Mutations in a minibinder against tRNA (guanine-N(7)-)-methyltransferase

A loop arginine with two aspartates nearby is the most distinctive residue of this site on the target, tRNA (guanine-N(7)-)-methyltransferase from Marinobacter nauticus. The site also takes in nonpolar strand residues and several acidic loops. All structures and changes in binding described here are predictions, not measurements.

Target sequence: MTDQNETQDTNPVTTRRGVRSFVLRQGRMTEGQKKAFDRNWAKYGLSRDNGMIDPREVFGRDNMLNLEIGFGMGKSLADMAEAAPEQDFIGVEVHLPGVGALLKEVESRGLENVRVYSIDANDVIDLCLPDACLDRVMVFFPDPWHKKKHHKRRLIQPEFVQRIRHKLRVGGILHLATDWENYAEHMLEVMSASEGFANTQEQGGYSPKPDDRPITKFEKRGESLGHGVWDLLFYRTN

Starting 65-residue minibinder: MSEEEELRRAERAARRLHRLFQEWYREVVAGETSTHFRDWLRERHGISDEEFEELFEDYRRYKRR

Backbone model:
């Protein structure tokens, strides 16, 4: 959809105008995505109104729990969850078309190890998840805010990383990936200075891509790890 | 115990912890385990909860020096 901004005034934004203004920031779903959302939210959706969850009750088991922040259209999350049916996955995404797309995928694949929050990741981290409940947190291709004046908008900052730390179990992993070299350098600097994290790479630096992170189209052109995509893997030590 | 000997013990703990993390993580990525790291250590390596706490305490001393 190479930028379909031409029809900014879509019908969904005009109903209950005042009450629904906060929803307008989440984007526009296709009819199919909206139907998948409506059909599947009760089974797969998690709400801020549920308060602090107990993941063992949500999934009916006490297995590794993975969180992906900003899963986009959800293909990566669905692929990882399908490949690891004995692990559990929570996705967080504010972009409603992405949430709708994920819900279509998990329904069509019959996945039972995925749940989704369609709210801001800060609210999920701060209000919804118990301390030390996560085994792995994944943040793939977050907005790089490449202009210097916008670097304060970058998600990966020392304070955010410390909030993630408290939600990880000791031994749990924070996995970052970006295709912007400047942001990769920033991520490495932040993570290397972060209390309670150690780099999985003994000499420091970036990690080879783990097999379960889906390869991008850019990577498929025969490029080795590190040619245009940088992965960072750190684990919680205390 | 000498200060030098304490440092060597902390270094060995740090390297052991690193190798254990690498082994567990390889299994995680391959879908071969769904077990939390602490439980995996107990089940696969016989590392008790007390030994686990000592490993991380020694690792923290190594990092601080």
């Amino acid at each position: 959809m190479t930028d379909q901004n031409e029809t900014q005034d879509t019908n969904p934004v005009t109903t209950r105008r005042g009450v629904r203004s906060f929803v307008l920031r989440q984007g526009r779903m296709t009819e199919g995505q909206k139907k998948a959302f409506d059909r599947n939210w009760a089974k797969y959706g998690l709400s801020r109104d549920n308060g602090m969850i107990d993941p063992r009750e949500v999934f009916g088991r006490d297995n590794m729990l993975n969180l992906e922040i900003g899963f986009g259209m959800g293909k990566s999350l669905a692929d990882m969850a399908e490949a690891a049916p004995e692990q559990d996955f929570i996705g967080v995404e504010v972009h409603l078309p992405g949430v709708g797309a994920l819900l279509k995928e998990v329904e069509s694949r019959g996945l039972e190890n995925v749940r989704v929050y369609s709210i801001d990741a800060n609210d999920v981290i701060d209000l919804c998840l118990p301390d030390a409940c996560l085994d792995r947190v994944m943040v793939f291709f977050p907005d790089p805010w490449h202009k210097k004046k916008h670097h304060k908008r970058r998600l990966i900052q020392p304070e955010f990383v410390q909030r993630i730390r408290h939600k990880l179990r000791v031994g749990g992993i924070l996995h970052l990936a970006t295709d912007w070299e400047n942001y990769a350098e920033h991520m490495l600097e932040v993570m290397s200075a972060s209390e309670g994290f150690a780099n999985t790479q003994e000499q420091g630096g970036y990690s080879p891509k783990p097999d379960d992170r889906p390869i991008t189209k850019f990577e498929k052109r025969g490029e080795s790890l590190g040619h245009g995509v940088w992965d960072l893997l750190f684990y919680r030590t205390n | 115990m000498s200060e030098e000997e304490e440092l060597r013990r902390a270094e060995r703990a740090a390297r052991r912890l690193h190798r254990l993390f690498q082994e567990w993580y390889r299994e995680v990525v391959a879908g071969e385990t769904s077990t939390h790291f602490r439980d995996w250590l107990r089940e696969r390596h016989g590392i008790s909860d007390e030994e686990f706490e000592e490993l991380f305490e020694d690792y923290r001393r190594y990092k601080r020096r």

The binder's first helix lies across target M64, G171, I173, L233 and Y235. The following loop brings binder H36 to that arginine, target R169, and its neighbors D62 and D135. The third helix covers target V170 and T237. All mutations are in the binder.

The first mutant, F21I with W24H in the first helix, is predicted to strengthen binding and becomes the running best. I21 keeps the phenylalanine's contacts with target G171 and Y235, while the smaller H24 retains target M64 but loses I173. Binder L17 now reaches target Y235. Less bulk may let the helix settle differently, though neither mutation can be credited alone.

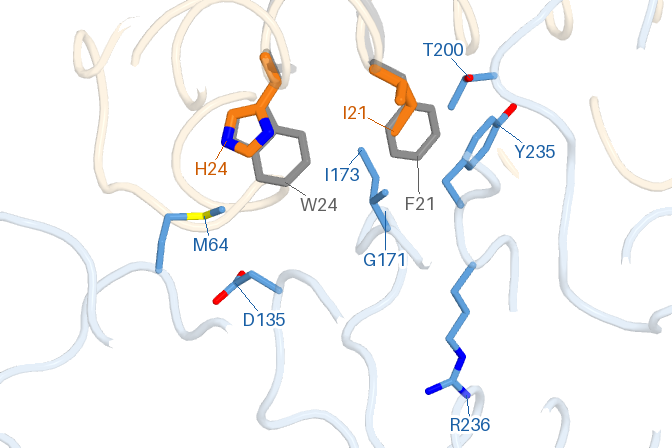
F21I and W24H near target M64, G171, I173 and Y235, with old side chains gray, new ones orange and target residues blue. These views use one predicted model apiece and draw its polar contacts as dashes; the discussion ignores those that don't recur across predictions.

Pairing H36S in the loop with Y59Q in the third helix leaves predicted binding about level, and neither is kept. The short serine loses the histidine's hydrogen bonds to target D62, D135 and R169, and Q59 only grazes target A198 and T237, where the tyrosine rested. The contacts do not explain why these losses cost so little.

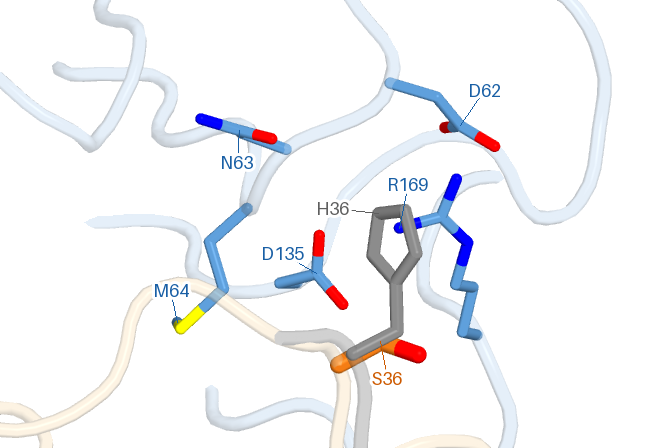
H36S beside target D62, D135 and R169.

I21F with H36N comes out far behind in the prediction and is dropped. F21 touches the same target residues as I21, but binder L17 leaves target Y235. N36 lies against target R169 without any of the histidine's hydrogen bonds. Since serine also lost those bonds with little effect, their loss alone seems insufficient to explain the result.

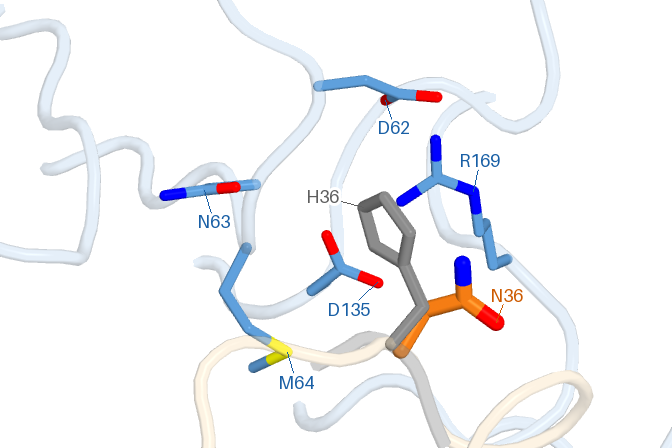
H36N with target D62, N63, D135 and R169.

I21M and the loop mutation S34G are predicted to strengthen binding slightly, and both carry forward. The flexible methionine exchanges target G171 for I173 and T200 while staying against Y235, which may reflect a better fit to the strand surface. G34 gives up the serine's contacts with target N63 and E86 but keeps the backbone hydrogen bond to target M64, which requires no side chain.

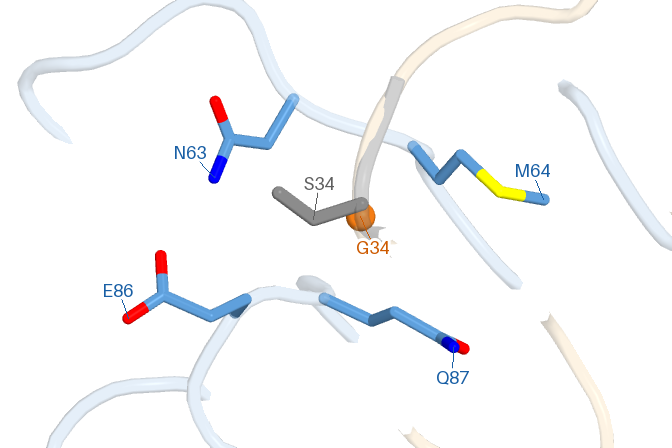
S34G among target N63, M64, E86 and Q87.

H36D, together with F56S in the third helix, is predicted to weaken binding greatly and is discarded. The binder can no longer be placed reliably, so its new contacts are unknown. Plausibly, aspartate is repelled by target D62 and D135, while serine removes the phenylalanine's nonpolar cover from target V170 and T237. Either or both could be responsible.

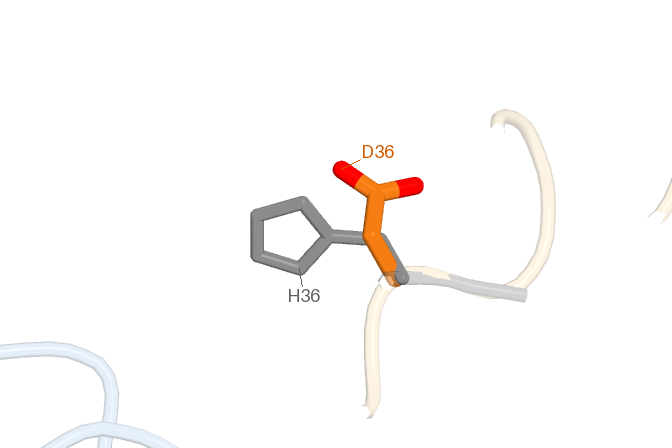
H36D, with the old binder laid onto the new pose and no target residue close enough to draw.

The mutant combining H24W and Y59Q comes out ahead in the prediction and becomes the running best. The restored tryptophan spans target M64 and I173, where histidine reached only M64, and Q59 touches target T237 as the tyrosine did. A larger ring bridging nonpolar side chains is a possible benefit, but the first mutant gained while losing that ring, so its value may depend on neighbors such as binder position 21.

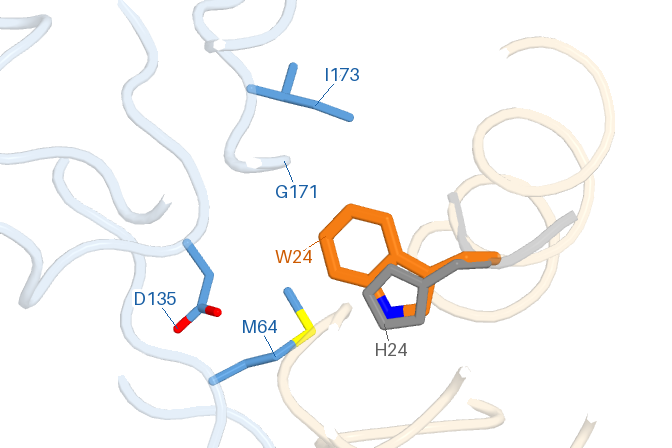
H24W near target M64, G171 and I173.

H36S, this time with R60V in the third helix, makes no appreciable difference to predicted binding and is not retained. Serine again gives up the hydrogen bonds around target R169. V60 replaces the arginine's hydrogen bond to the target T237 backbone with packing against that residue. New hydrogen bonds from binder Q59 to target Y235 and binder K63 to target S194 may compensate.

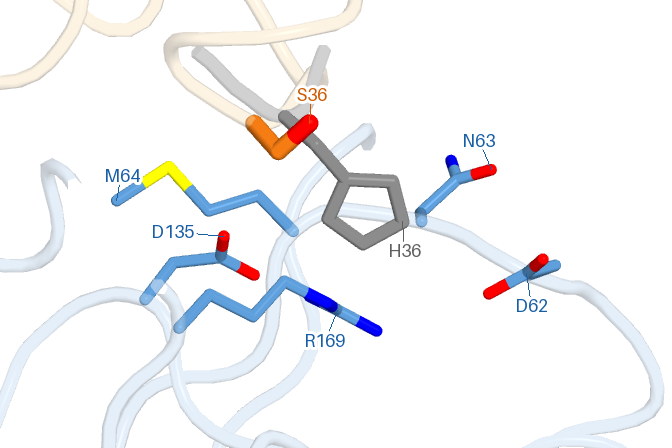
H36S with target D62, M64, D135 and R169.

With M21F, the loop mutation T35V and H36N, the prediction is essentially unchanged, and the running best stands. F21 trades target G171 for T200, V35 brushes target M64 as lightly as threonine did, and N36 loses the histidine's hydrogen bonds. F21 and N36 fared much worse together earlier, so the surrounding sequence appears to matter. New hydrogen bonds, including one from binder Y25 to target R136, may offset the loss here.

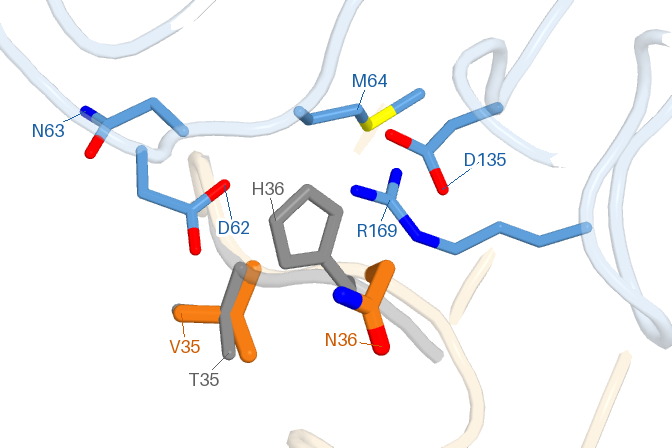
H36N and T35V near target D62, M64, D135 and R169.

H36R with R64A, near the end of the third helix, comes out even in the prediction and is set aside. R36 forms salt bridges with target D62 and D135 but brings its positive charge close to target R169, so attraction and repulsion may cancel. Binder position 64 has no persistent target contact before or after.

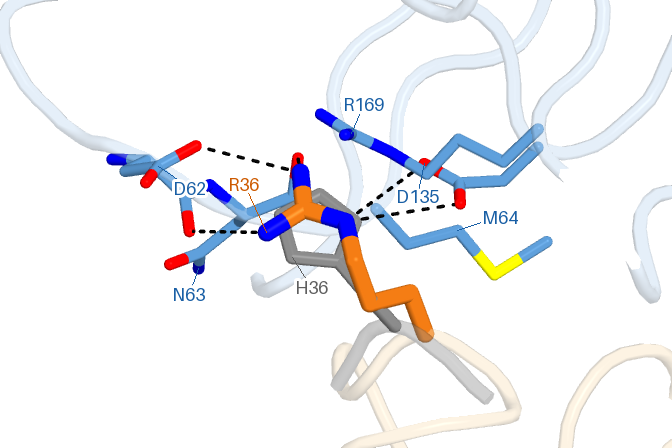
H36R among target D62, N63, D135 and R169.

H18R and Y25I in the first helix, joined by R60V, come out slightly ahead in the prediction, and all three are kept. R18 shifts a hydrogen bond from the backbone of target T200 to that of N199. I25 keeps nonpolar contact with target I173 and L233 while exchanging P210 for T200, and V60 rests against target T237 and N238. The small gain cannot be assigned to any one mutation.

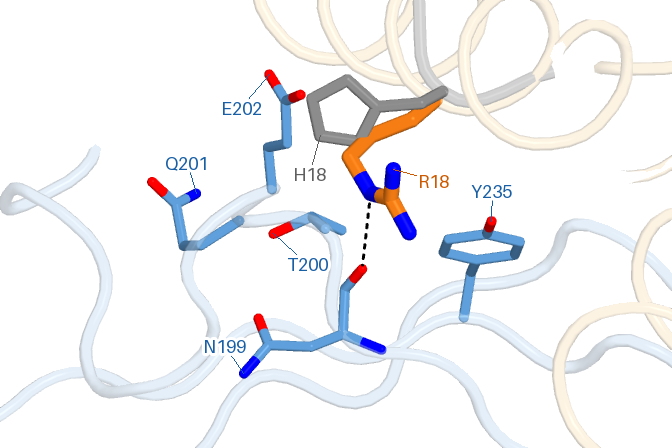
H18R alongside target N199, T200, Q201 and E202.

V60Y and R64Y are predicted to weaken binding, so the running best stays. Y60 retains target N238 but loses T237. Binder R64, which by now forms a salt bridge with target E195, gives way to a tyrosine that hydrogen-bonds to the backbone of target S194 and G196. Those bonds may not repay the lost charge pairing and the valine's fit.

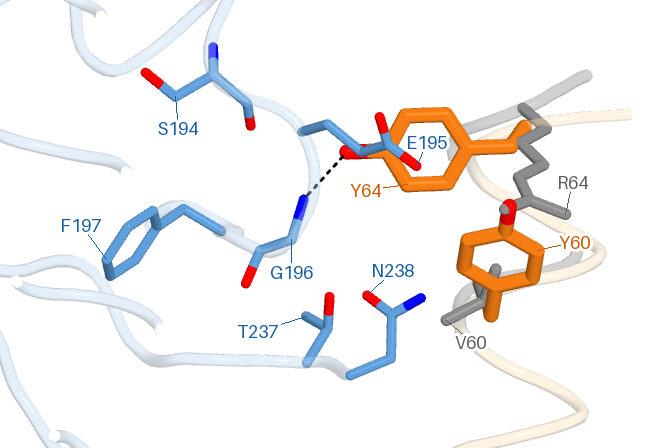
R64Y and V60Y near target S194, E195, G196, T237 and N238.

Predicted binding holds steady with Q22L in the first helix and K63H in the third, and neither is adopted. Leucine cannot make the glutamine's hydrogen bond to the target T200 backbone. Binder H63 leans on target T237 in place of the lysine's bonds to the backbone of target S194 and F197. Binder R18 gains a hydrogen bond to target T200 and a salt bridge with E202, possibly balancing these losses.

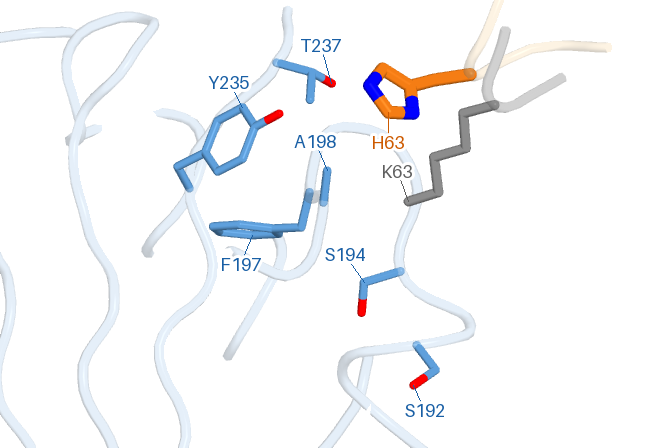
K63H beside target S194, F197 and T237.

V29Y, late in the first helix, with K63L is predicted to strengthen binding slightly, giving a new running best. Valine touched target P210, D211 and D212. The tyrosine leaves D211 but extends to target R136, H175 and L233, and hydrogen-bonds to H175. Binder L63 loses the lysine's hydrogen bonds and hardly meets the target, which makes the tyrosine the likelier contributor, although it is not tested alone.

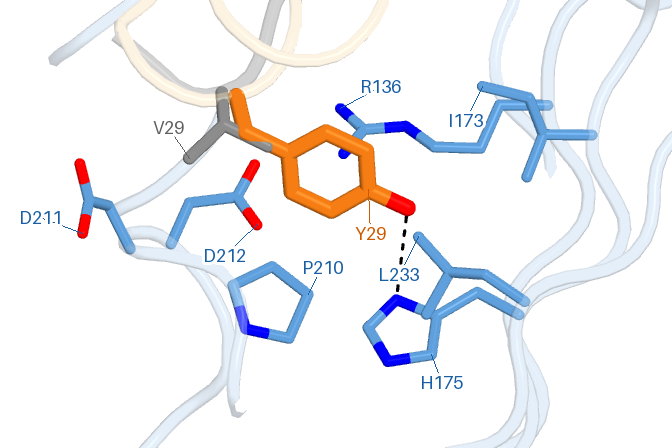
V29Y among target R136, H175, P210, D212 and L233.

Y29D with V60Q comes out neither ahead nor behind in the prediction and is not carried forward. D29 trades the ring's broad contact for a salt bridge with target R136, close to the like charge of target D212. Q60 hydrogen-bonds to target T237 and N238, which valine simply touched. These polar interactions may make up for the lost packing.

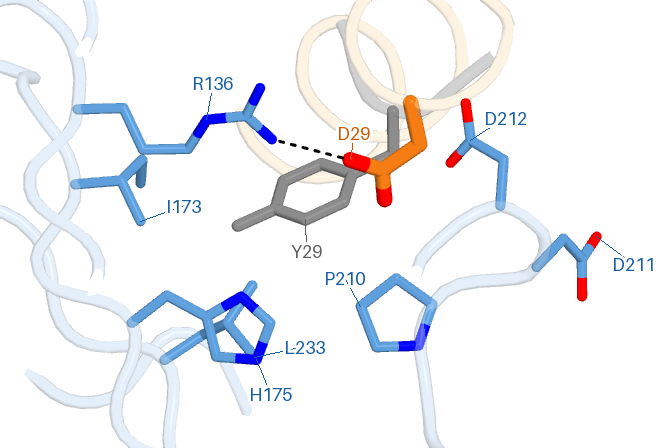
Y29D with target R136, H175 and D212.

R18H and Y29V, both returns to starting residues, come out behind in the prediction and are dropped. H18 keeps contact with target E202 and adds a hydrogen bond to the T200 backbone, whereas V29 loses target R136, H175 and L233. The contacts suggest that the cost lies at binder position 29, where valine offers neither the tyrosine's reach nor the aspartate's charge.

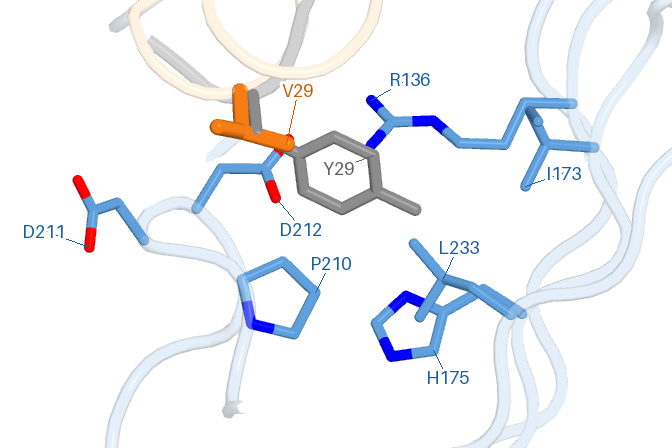
Y29V near target R136, H175, P210, D212 and L233.

In the prediction, R18F with I25Q probably weakens binding, and the running best is unchanged. F18 touches target Y235 as well as E202, but removes a positive charge near that glutamate. The polar Q25 keeps target I173 and loses T200 and L233, perhaps suiting this largely nonpolar patch less well. Binder Q22 and H36 also lose their hydrogen bonds to the target backbone.

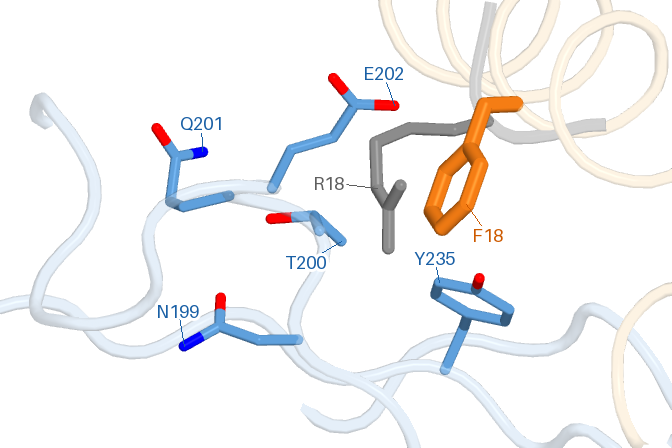
R18F alongside target T200, E202 and Y235.

The best design overall carries H18R, F21M, Y25I, V29Y, S34G, Y59Q, R60V and K63L. It comes out far ahead of the start in the prediction, with a confidently modelled interface.

Final sequence: MSEEEELRRAERAARRLRRLMQEWIREVYAGETGTHFRDWLRERHGISDEEFEELFEDQVRYLRR

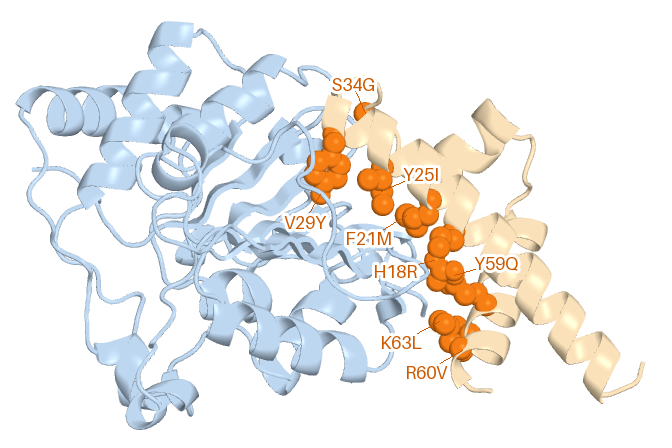
The whole final complex, with the target pale blue, the binder pale orange and side chains that differ from the start as orange spheres.

Against this target, the predictions favor a first helix with a nonpolar face: methionine at binder position 21, tryptophan at 24 and isoleucine at 25, together covering target M64, G171, I173, L233 and Y235. At 29 they favor a side chain that engages target R136 or H175, such as tyrosine, over valine. R18 and Q22 provide a polar edge toward target T200 and E202. In the binder loop, glycine at 34 suffices for the backbone bond. Histidine at 36 suits the mixed charges around target R169, although serine, asparagine and arginine are tolerated in some combinations.

In the third helix, the favored design keeps F52 and F56 over target V170, a modest side chain at 60, and R64 opposite target E195. The combinations to avoid are aspartate at 36 with serine at 56, tyrosines at both 60 and 64, F21 with N36 in the H24 background, and probably F18 with Q25. Because every mutant changes more than one position, these predicted preferences are firmer for combinations than for single residues.